# Side-chain changes in a minibinder against a fungal Rad52/22 protein

The starting design was a 65-residue, three-helix minibinder against the Rad52/22 double-strand break repair protein of Agaricomycetes.

Target sequence: MHGTFPAQSSFFHDTTLVDLSDESAKKIATLQAKLNKRLGPEYISQRPGPGGGPKLTYAEGWKIINLANEVFGFNGWSSQVISMHTDFIDCNEQSQRFSVGITAIVRVTLRDGVYHEDVGYGLLENSKSKGAALDKCKKEAVTDAVKRTLRNFGNLLGNCLYDKSYTQEVVKMKAPPVRFPTGIYDMFSD

Starting binder: GPIEQFRNRLIQMAQVLERYDPQDAELARDLRQVLESPGADIEDLMIAGDITMNLYDEFMERLRQ

Predicted starting complex, target first:
């Protein structure tokens, strides 16, 4: 991938043979059908573009995590931090404020053993406390990584937000009055 | 600094998409405009960056097919 920038991912180890009853096969098919649905407008947020520029359409990470709990069941999935790296800690000498960048890689595993991994980022500027900034940034990086990993399971968990025809259509739909509450990559191969 | 380096990498990713990915070129142009805006704050950067990185990963996966 050479070009650029967050797959059925390189996950290739075969799941061992699973003893599938008719009921288990129905649950798997039901889950796959749910994952292929698209997010409703209540999960979609828009943010005005800076300087009157293009709007940004996204889903908030906490809403995606709540949806995963609903779809998989709260004990139907788990997440594991595979790695976490503090990319920088800078202090502005004049203001005595800290900026922090952290990268996390997370694995999300479903009850049946299927998993995906993805990367998330935390960035913070202008914090009065180095320790508080690091703590907040670690949490942001992990939450961001979980959100991005969950998208790899299907459209319902937010992958459809990257289809412009869908996002143009969904923002026209009437949403109930609820609040809503988003992205990586590893480098140019590089 | 590091945040500007991160922004610049995201801009490069969006430029690649804008130039070479007909499927997402229009969205990539919008994302590049956000990322390049002098008024963009950290939240703008993270949201636009997230979308850019996901489009870029999908584009690169399509090239492998």
């Amino acid at each position: 991938m050479h070009g650029t920038f967050p797959a059925q991912s390189s996950f290739f180890h075969d799941t061992t043979l699973v003893d599938l009853s008719d009921e288990s096969a129905k649950k798997i098919a039901t889950l796959q059908a749910k994952l292929n649905k698209r997010l409703g407008p209540e999960y979609i947020s828009q943010r005005p573009g800076p300087g009157g520029g293009p709007k940004l359409t996204y889903a908030e990470g906490w809403k995606i995590i709540n949806l995963a709990n609903e779809v998989f069941g709260f004990n139907g999935w788990s997440s594991q931090v595979i790695s976490m790296h503090t990319d920088f800690i800078d202090c502005n000498e004049q203001s005595q404020r800290f900026s922090v960048g952290i990268t996390a890689i997370v694995r999300v595993t479903l009850r049946d053993g299927v998993y995906h991994e993805d990367v998330g980022y935390g960035l913070l500027e202008n914090s009065k406390s180095k320790g508080a900034a690091l703590d907040k940034c670690k949490k942001e990086a992990v939450t961001d990584a979980v959100k991005r990993t969950l998208r790899n399971f299907g459209n319902l968990l937010g992958n459809c937000l990257y289809d412009k025809s869908y996002t143009q259509e969904v923002v026209k739909m009437k949403a109930p009055p609820v609040r809503f509450p988003t992205g990586i990559y590893d480098m140019f191969s590089d | 600094g590091p945040i500007e380096q991160f922004r610049n990498r995201l801009i490069q990713m969006a430029q690649v998409l804008e130039r070479y990915d007909p499927q997402d070129a229009e969205l990539a142009r919008d994302l590049r405009q956000v990322l390049e805006s002098p008024g963009a704050d950290i939240e703008d950067l993270m949201i636009a960056g997230d979308i850019t990185m996901n489009l870029y990963d999908e584009f690169m996966e399509r090239l492998r097919q």

Helix 3 supplied most of the interface. Its Ile42, Met46 and Met53 lay along the target's Tyr121 to Glu125 stretch, Ile47 met target Leu56 and Tyr58, and acidic side chains paired with target Arg47, Lys147, Arg148 and Arg151. Helix 2 covered target Pro50 and Pro54, while helix 1 reached target Phe88 and Leu123. All structures and outcomes here are model predictions, untested by experiment.

## Leu27 to Phe

Leu27 to Phe, in helix 2, left the modelled interface about level with the start. Leucine had grazed target Tyr162 and Lys164; the larger ring rested against Lys164. The binder shifted, gaining some contacts and losing others, and the starting design remained the current lead.

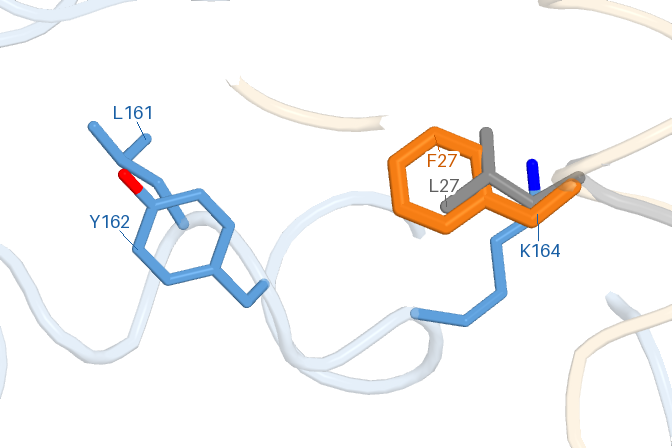
Leu27 to Phe near target Tyr162 and Lys164, with the old side chain gray, the new one orange and target residues blue. Throughout, dashed lines are the polar contacts of just the one model drawn; only those that persist from model to model count as bonds in the text.

## Arg64 to Val

The calculation was indifferent to Arg64 to Val. At this end of helix 3, neither side chain had a lasting contact with the target.

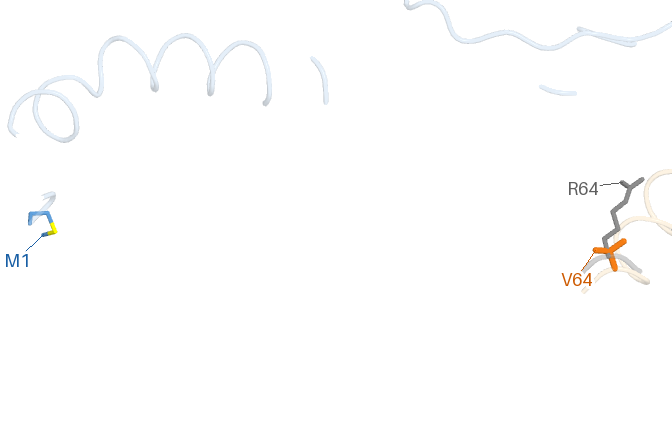
Arg64 to Val, with target Met1.

## Met46 to Lys

Met46 to Lys, in helix 3, made little difference to predicted binding. Methionine had packed against target Tyr121 and Leu123. Lysine kept Leu123, hydrogen-bonded to its backbone and paired with target Glu140. Losing the Tyr121 packing and binder Glu43's salt bridge may have offset those gains.

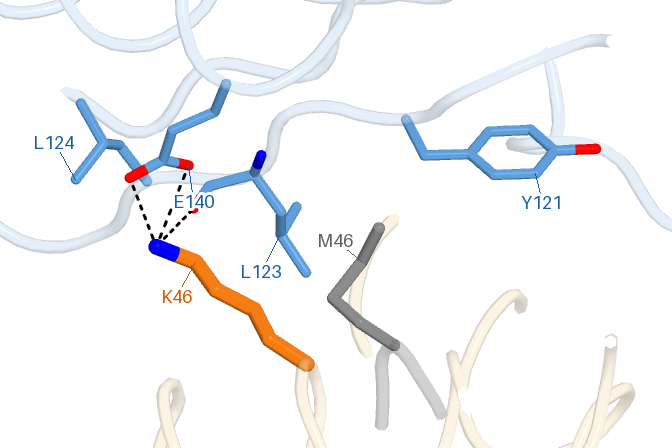
Met46 to Lys among target Tyr121, Leu123 and Glu140.

## Leu55 to Lys

Leu55 to Lys, also in helix 3, was neither favored nor disfavored. Lysine's long aliphatic stem preserved the packing on target Tyr162, and it added a hydrogen bond to that residue's backbone, but binder Asp50 lost its pairing with target Lys147.

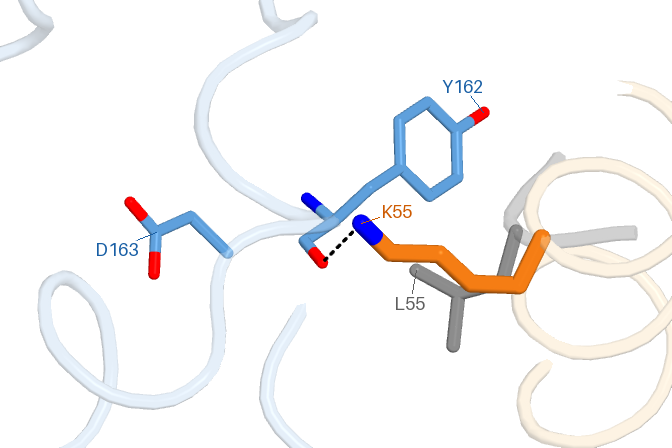
Leu55 to Lys beside target Tyr162 and Asp163.

## Asp44 to Met

With Asp44 to Met, the modelled interface held steady. This helix 3 position traded a salt bridge to target Arg47 for packing on Arg47 and Leu56, while keeping Pro50. That charge pair appeared dispensable on its own.

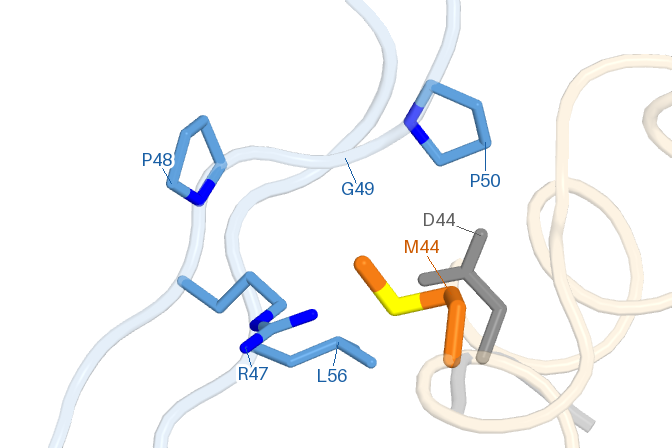
Asp44 to Met near target Arg47, Pro50 and Leu56.

## Gln33 to Trp, Asp41 to Thr and Ile47 to Asp

Together, Gln33 to Trp, Asp41 to Thr and Ile47 to Asp were predicted to impair binding. In helix 2, Trp33 extended the contact with target Pro54 to Gly53. Thr41, in the following loop, lost the salt bridge to target Arg47. Binder Asp47 formed one instead and kept target Tyr58, but gave up Leu56. Putting a charge on that hydrophobic patch may have been costly, though no change was isolated.

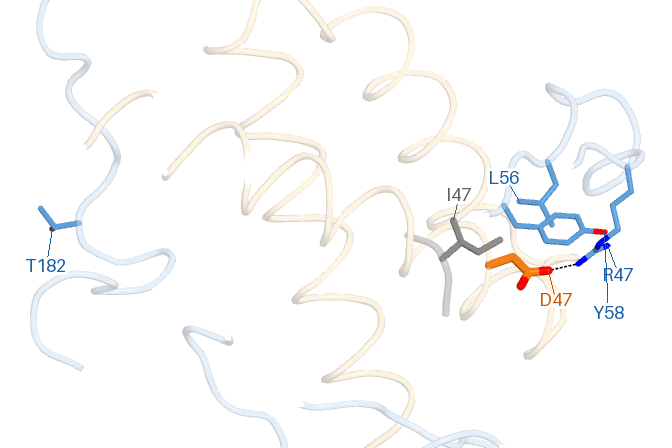
Binder Ile47 to Asp among target Arg47, Leu56 and Tyr58.

## Ser37 to Asn

Ser37 to Asn, in the loop after helix 2, had no clear effect on predicted binding. Both residues touched target Pro50, and the amide's added hydrogen bond to its backbone brought no evident benefit.

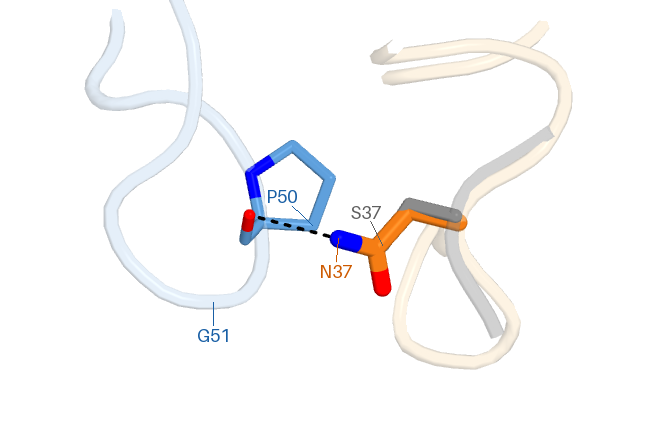
Ser37 to Asn beside target Pro50 and Gly51.

## Met13 to Ala, Ile42 to Asn and Met53 to Ile

The calculation disfavored Met13 to Ala, Ile42 to Asn and Met53 to Ile in combination. Position 13, in helix 1, had no stable target contact either way. Polar Asn42 moved from target Leu123 to Leu124, retaining Glu125, and the shorter Ile53 kept target Tyr121 but lost Arg148. Binder Asp50 also lost target Arg151. These losses may have outweighed new backbone hydrogen bonds to Tyr121.

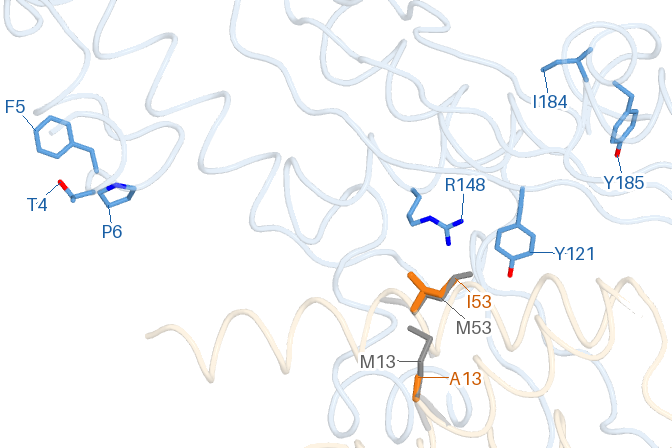
Met53 to Ile and Met13 to Ala, with target Tyr121, Arg148 and Ile184.

## Met60 to Asn

Met60 to Asn left the modelled interface essentially as good as before. Late in helix 3, neither the hydrophobic nor the polar side chain engaged the target consistently.

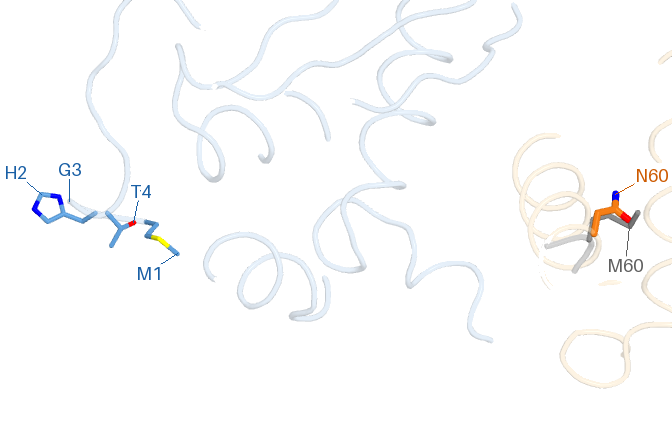
Met60 to Asn, with target Met1 through Thr4.

## Asp30 to Ile, Gln33 to Tyr and Asp44 to Tyr

Asp30 to Ile, Gln33 to Tyr and Asp44 to Tyr were strongly disfavored, and the variant could not be placed reliably on the target. Asp30 and Gln33 had flanked target Pro54, and the two aspartates had paired with target Lys164 and Arg47. Removing both charges while adding bulk near the proline-rich loop may have been too much.

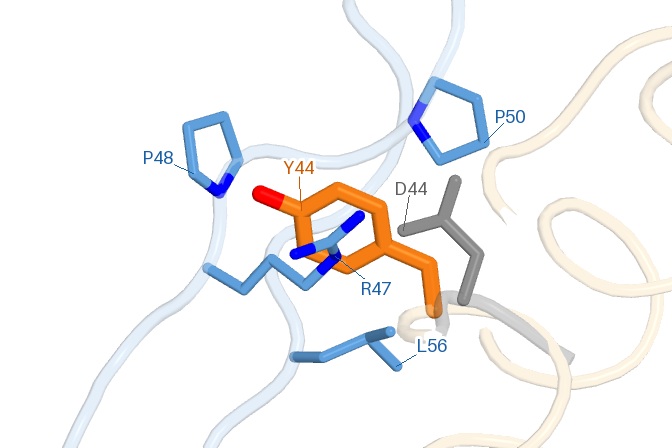
Asp44 to Tyr, laid onto the earlier design's pose, near target Arg47, Pro50 and Leu56.

## Asp44 to Val, Met53 to Leu and Asn54 to Phe

After Asp44 to Val, Met53 to Leu and Asn54 to Phe, the modelled interface deteriorated sharply, leaving no dependable binding arrangement. The original helix 3 residues had met target Arg47, Tyr121 and Tyr162, respectively. Since Met44 had been tolerated, losing that charge alone seemed an unlikely cause; branched or bulky replacements may have fitted poorly.

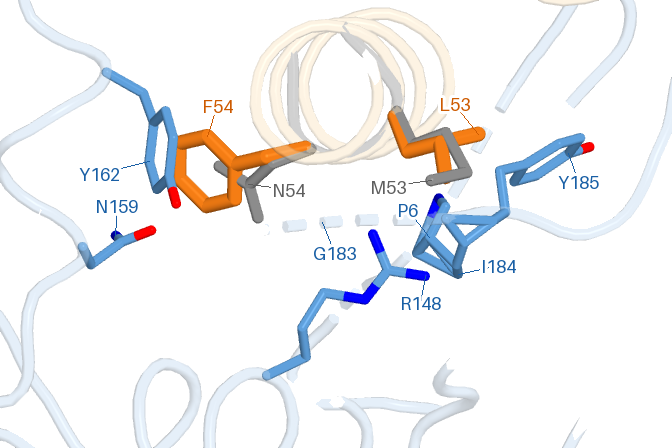
Asn54 to Phe and Met53 to Leu, laid onto the earlier design's pose, near target Arg148, Tyr162 and Ile184.

## Ser37 to Asp

Ser37 to Asp was a neutral change in the calculation. Like serine and asparagine, aspartate lay against target Pro50, suggesting that this loop position accepted various small polar residues.

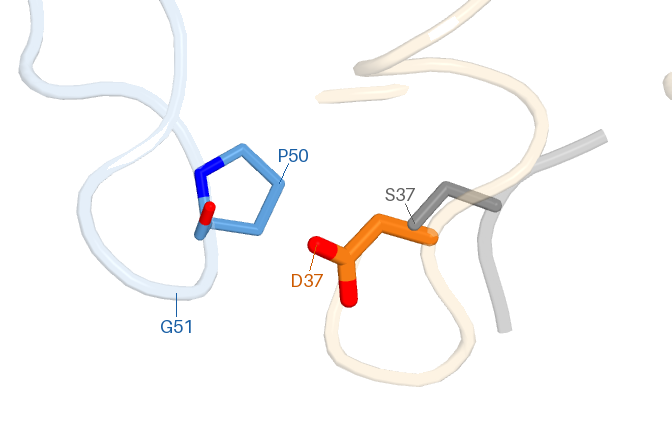
Ser37 to Asp beside target Pro50 and Gly51.

## Gln33 to Ile

Gln33 to Ile was predicted to improve binding, and this variant became the current lead. The helix 2 position still packed on target Pro54, with the binder somewhat repositioned. No new partner explained the gain, but a compact hydrocarbon plausibly suited the proline ring better than an amide.

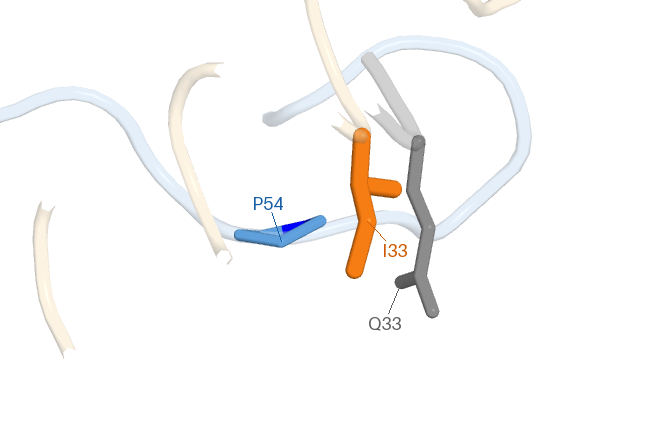
Gln33 to Ile against target Pro54.

## Leu10 to Val, Ile51 to Tyr and Met60 to His

Leu10 to Val, Ile51 to Tyr and Met60 to His were predicted to impair binding severely relative to the Ile33 lead. Positions 10 and 60 lacked steady target contacts before and after. In helix 3, Ile51 had only brushed target Thr57, whereas tyrosine packed on target Leu161 and Tyr162 and hydrogen-bonded to Leu161's backbone. These contacts did not explain the decline; the smaller Val10 might have loosened the binder's own packing.

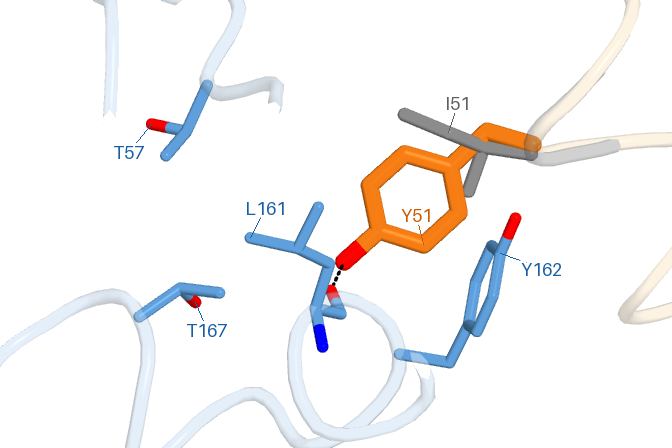
Ile51 to Tyr, with the old binder laid onto the new pose, near target Thr57, Leu161 and Tyr162.

## Arg9 to Phe, Ile42 to Tyr and Glu61 to Lys

The modelled interface deteriorated with Arg9 to Phe, Ile42 to Tyr and Glu61 to Lys. Position 9 stayed clear of the target, and Lys61 merely skimmed target Asn152. Tyr42 exchanged packing on target Glu125 for Leu124, kept Leu123, and hydrogen-bonded to Glu140 and the Leu123 backbone. The contacts left the setback unexplained.

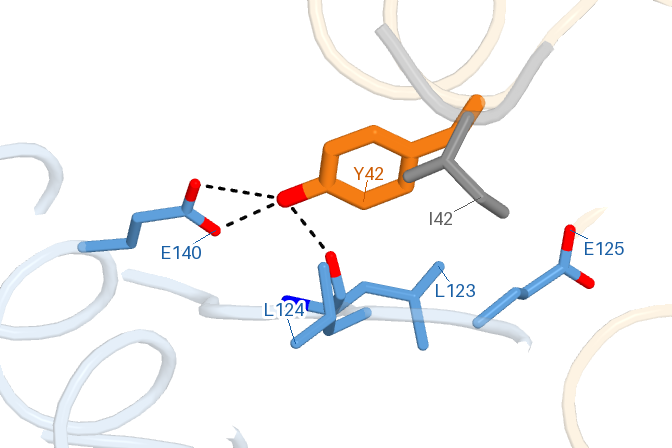
Ile42 to Tyr among target Leu123, Leu124, Glu125 and Glu140.

## Pro2 to Gly, Gln5 to Arg and Ala40 to Met

The calculation favored Pro2 to Gly, Gln5 to Arg and Ala40 to Met, and all three joined Ile33 in the current lead. Gly2 replaced proline's packing on target Phe88 with a backbone hydrogen bond to target Asp90. Position 5, previously unengaged, now hydrogen-bonded through arginine to target Phe188's backbone. Loop residue Met40, like alanine, only grazed target Pro50. As the binder shifted, its Arg9 reached target Pro181, Asp186 and Met187. Helix 1's engagement of this C-terminal tail probably helped, although credit could not be divided among the changes.

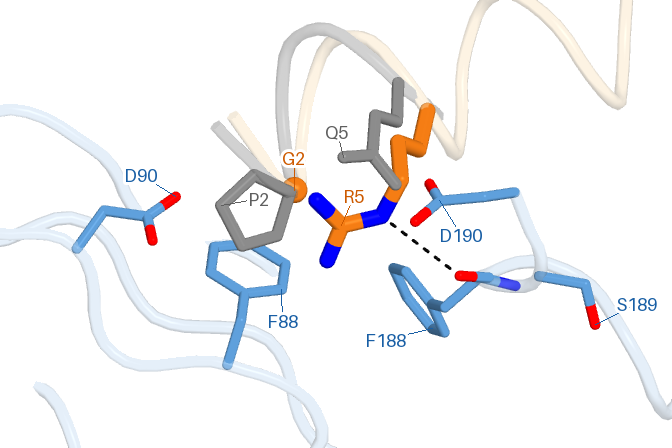
Pro2 to Gly and Gln5 to Arg near target Phe88, Asp90 and Phe188.

## Gln23 to Tyr, Asp50 to Glu and Met53 to Asp

Gln23 to Tyr, Asp50 to Glu and Met53 to Asp were heavily disfavored against the current lead. Loop position 23 lost target Tyr166. Glu50 paired with target Lys147 and Arg151 instead of Arg148, still close to the like-charged Asp144. Asp53 took up Arg148 but abandoned methionine's packing on target Tyr121, Ile184 and Met187. Helix 1 also lost tail contacts, suggesting that salt bridges could not replace this hydrophobic cluster.

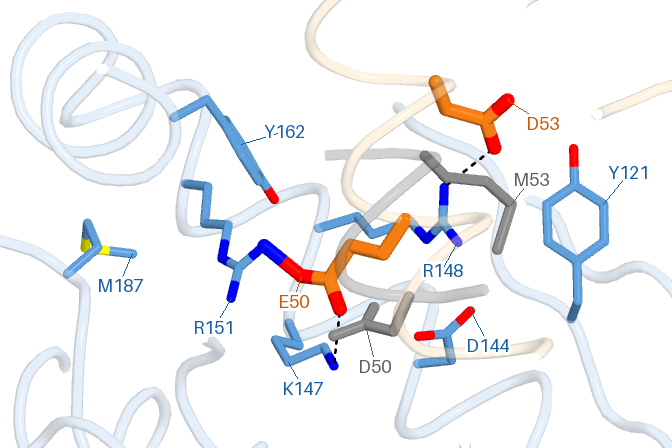
Asp50 to Glu and Met53 to Asp among target Tyr121, Lys147, Arg148, Arg151 and Met187.

## The final design and the target's preferences

The best design carried Pro2 to Gly, Gln5 to Arg, Gln33 to Ile and Ala40 to Met. Its modelled interface was much improved over the start and confidently predicted.

Final binder: GGIERFRNRLIQMAQVLERYDPQDAELARDLRIVLESPGMDIEDLMIAGDITMNLYDEFMERLRQ

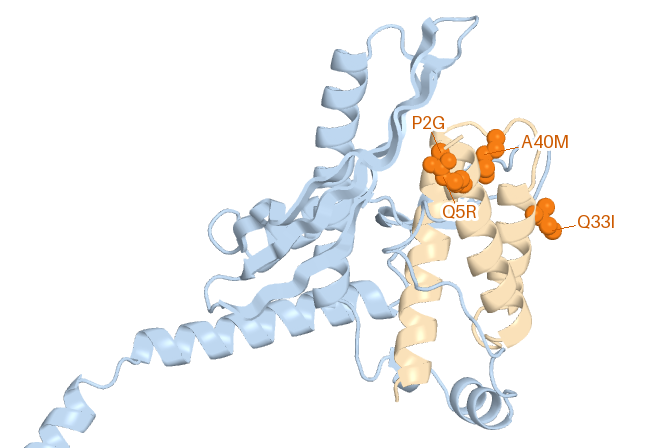
The final complex, with the target pale blue, the binder pale orange and side chains differing from the start as orange spheres.

The predictions favor a hydrophobic center: binder Phe6, Ile42, Met46 and Met53 along target Tyr121 and Leu123, and binder Ile47 on target Leu56 and Tyr58. Acidic residues at binder positions 41, 43 and 44 complement target Arg47, as binder Asp50 does Arg148. Against target Pro54, compact Ile33 was the only individually demonstrated predicted gain.

The favored model also holds the target's tail, with binder Arg5 and Arg9 hydrogen-bonding to its backbone and Leu10, Met13, Phe59 and Met60 packing on it. Several of these residues had earlier seemed idle, so their tolerance of change may depend on the pose.

The calculations argue for caution about replacing Ile42 or Met53, charging position 47, or adding aromatics at 33, 44, 51 or 54, although all that evidence came from combined changes. Extra hydrogen bonds or salt bridges at positions 37, 46 and 55 brought no predicted advantage.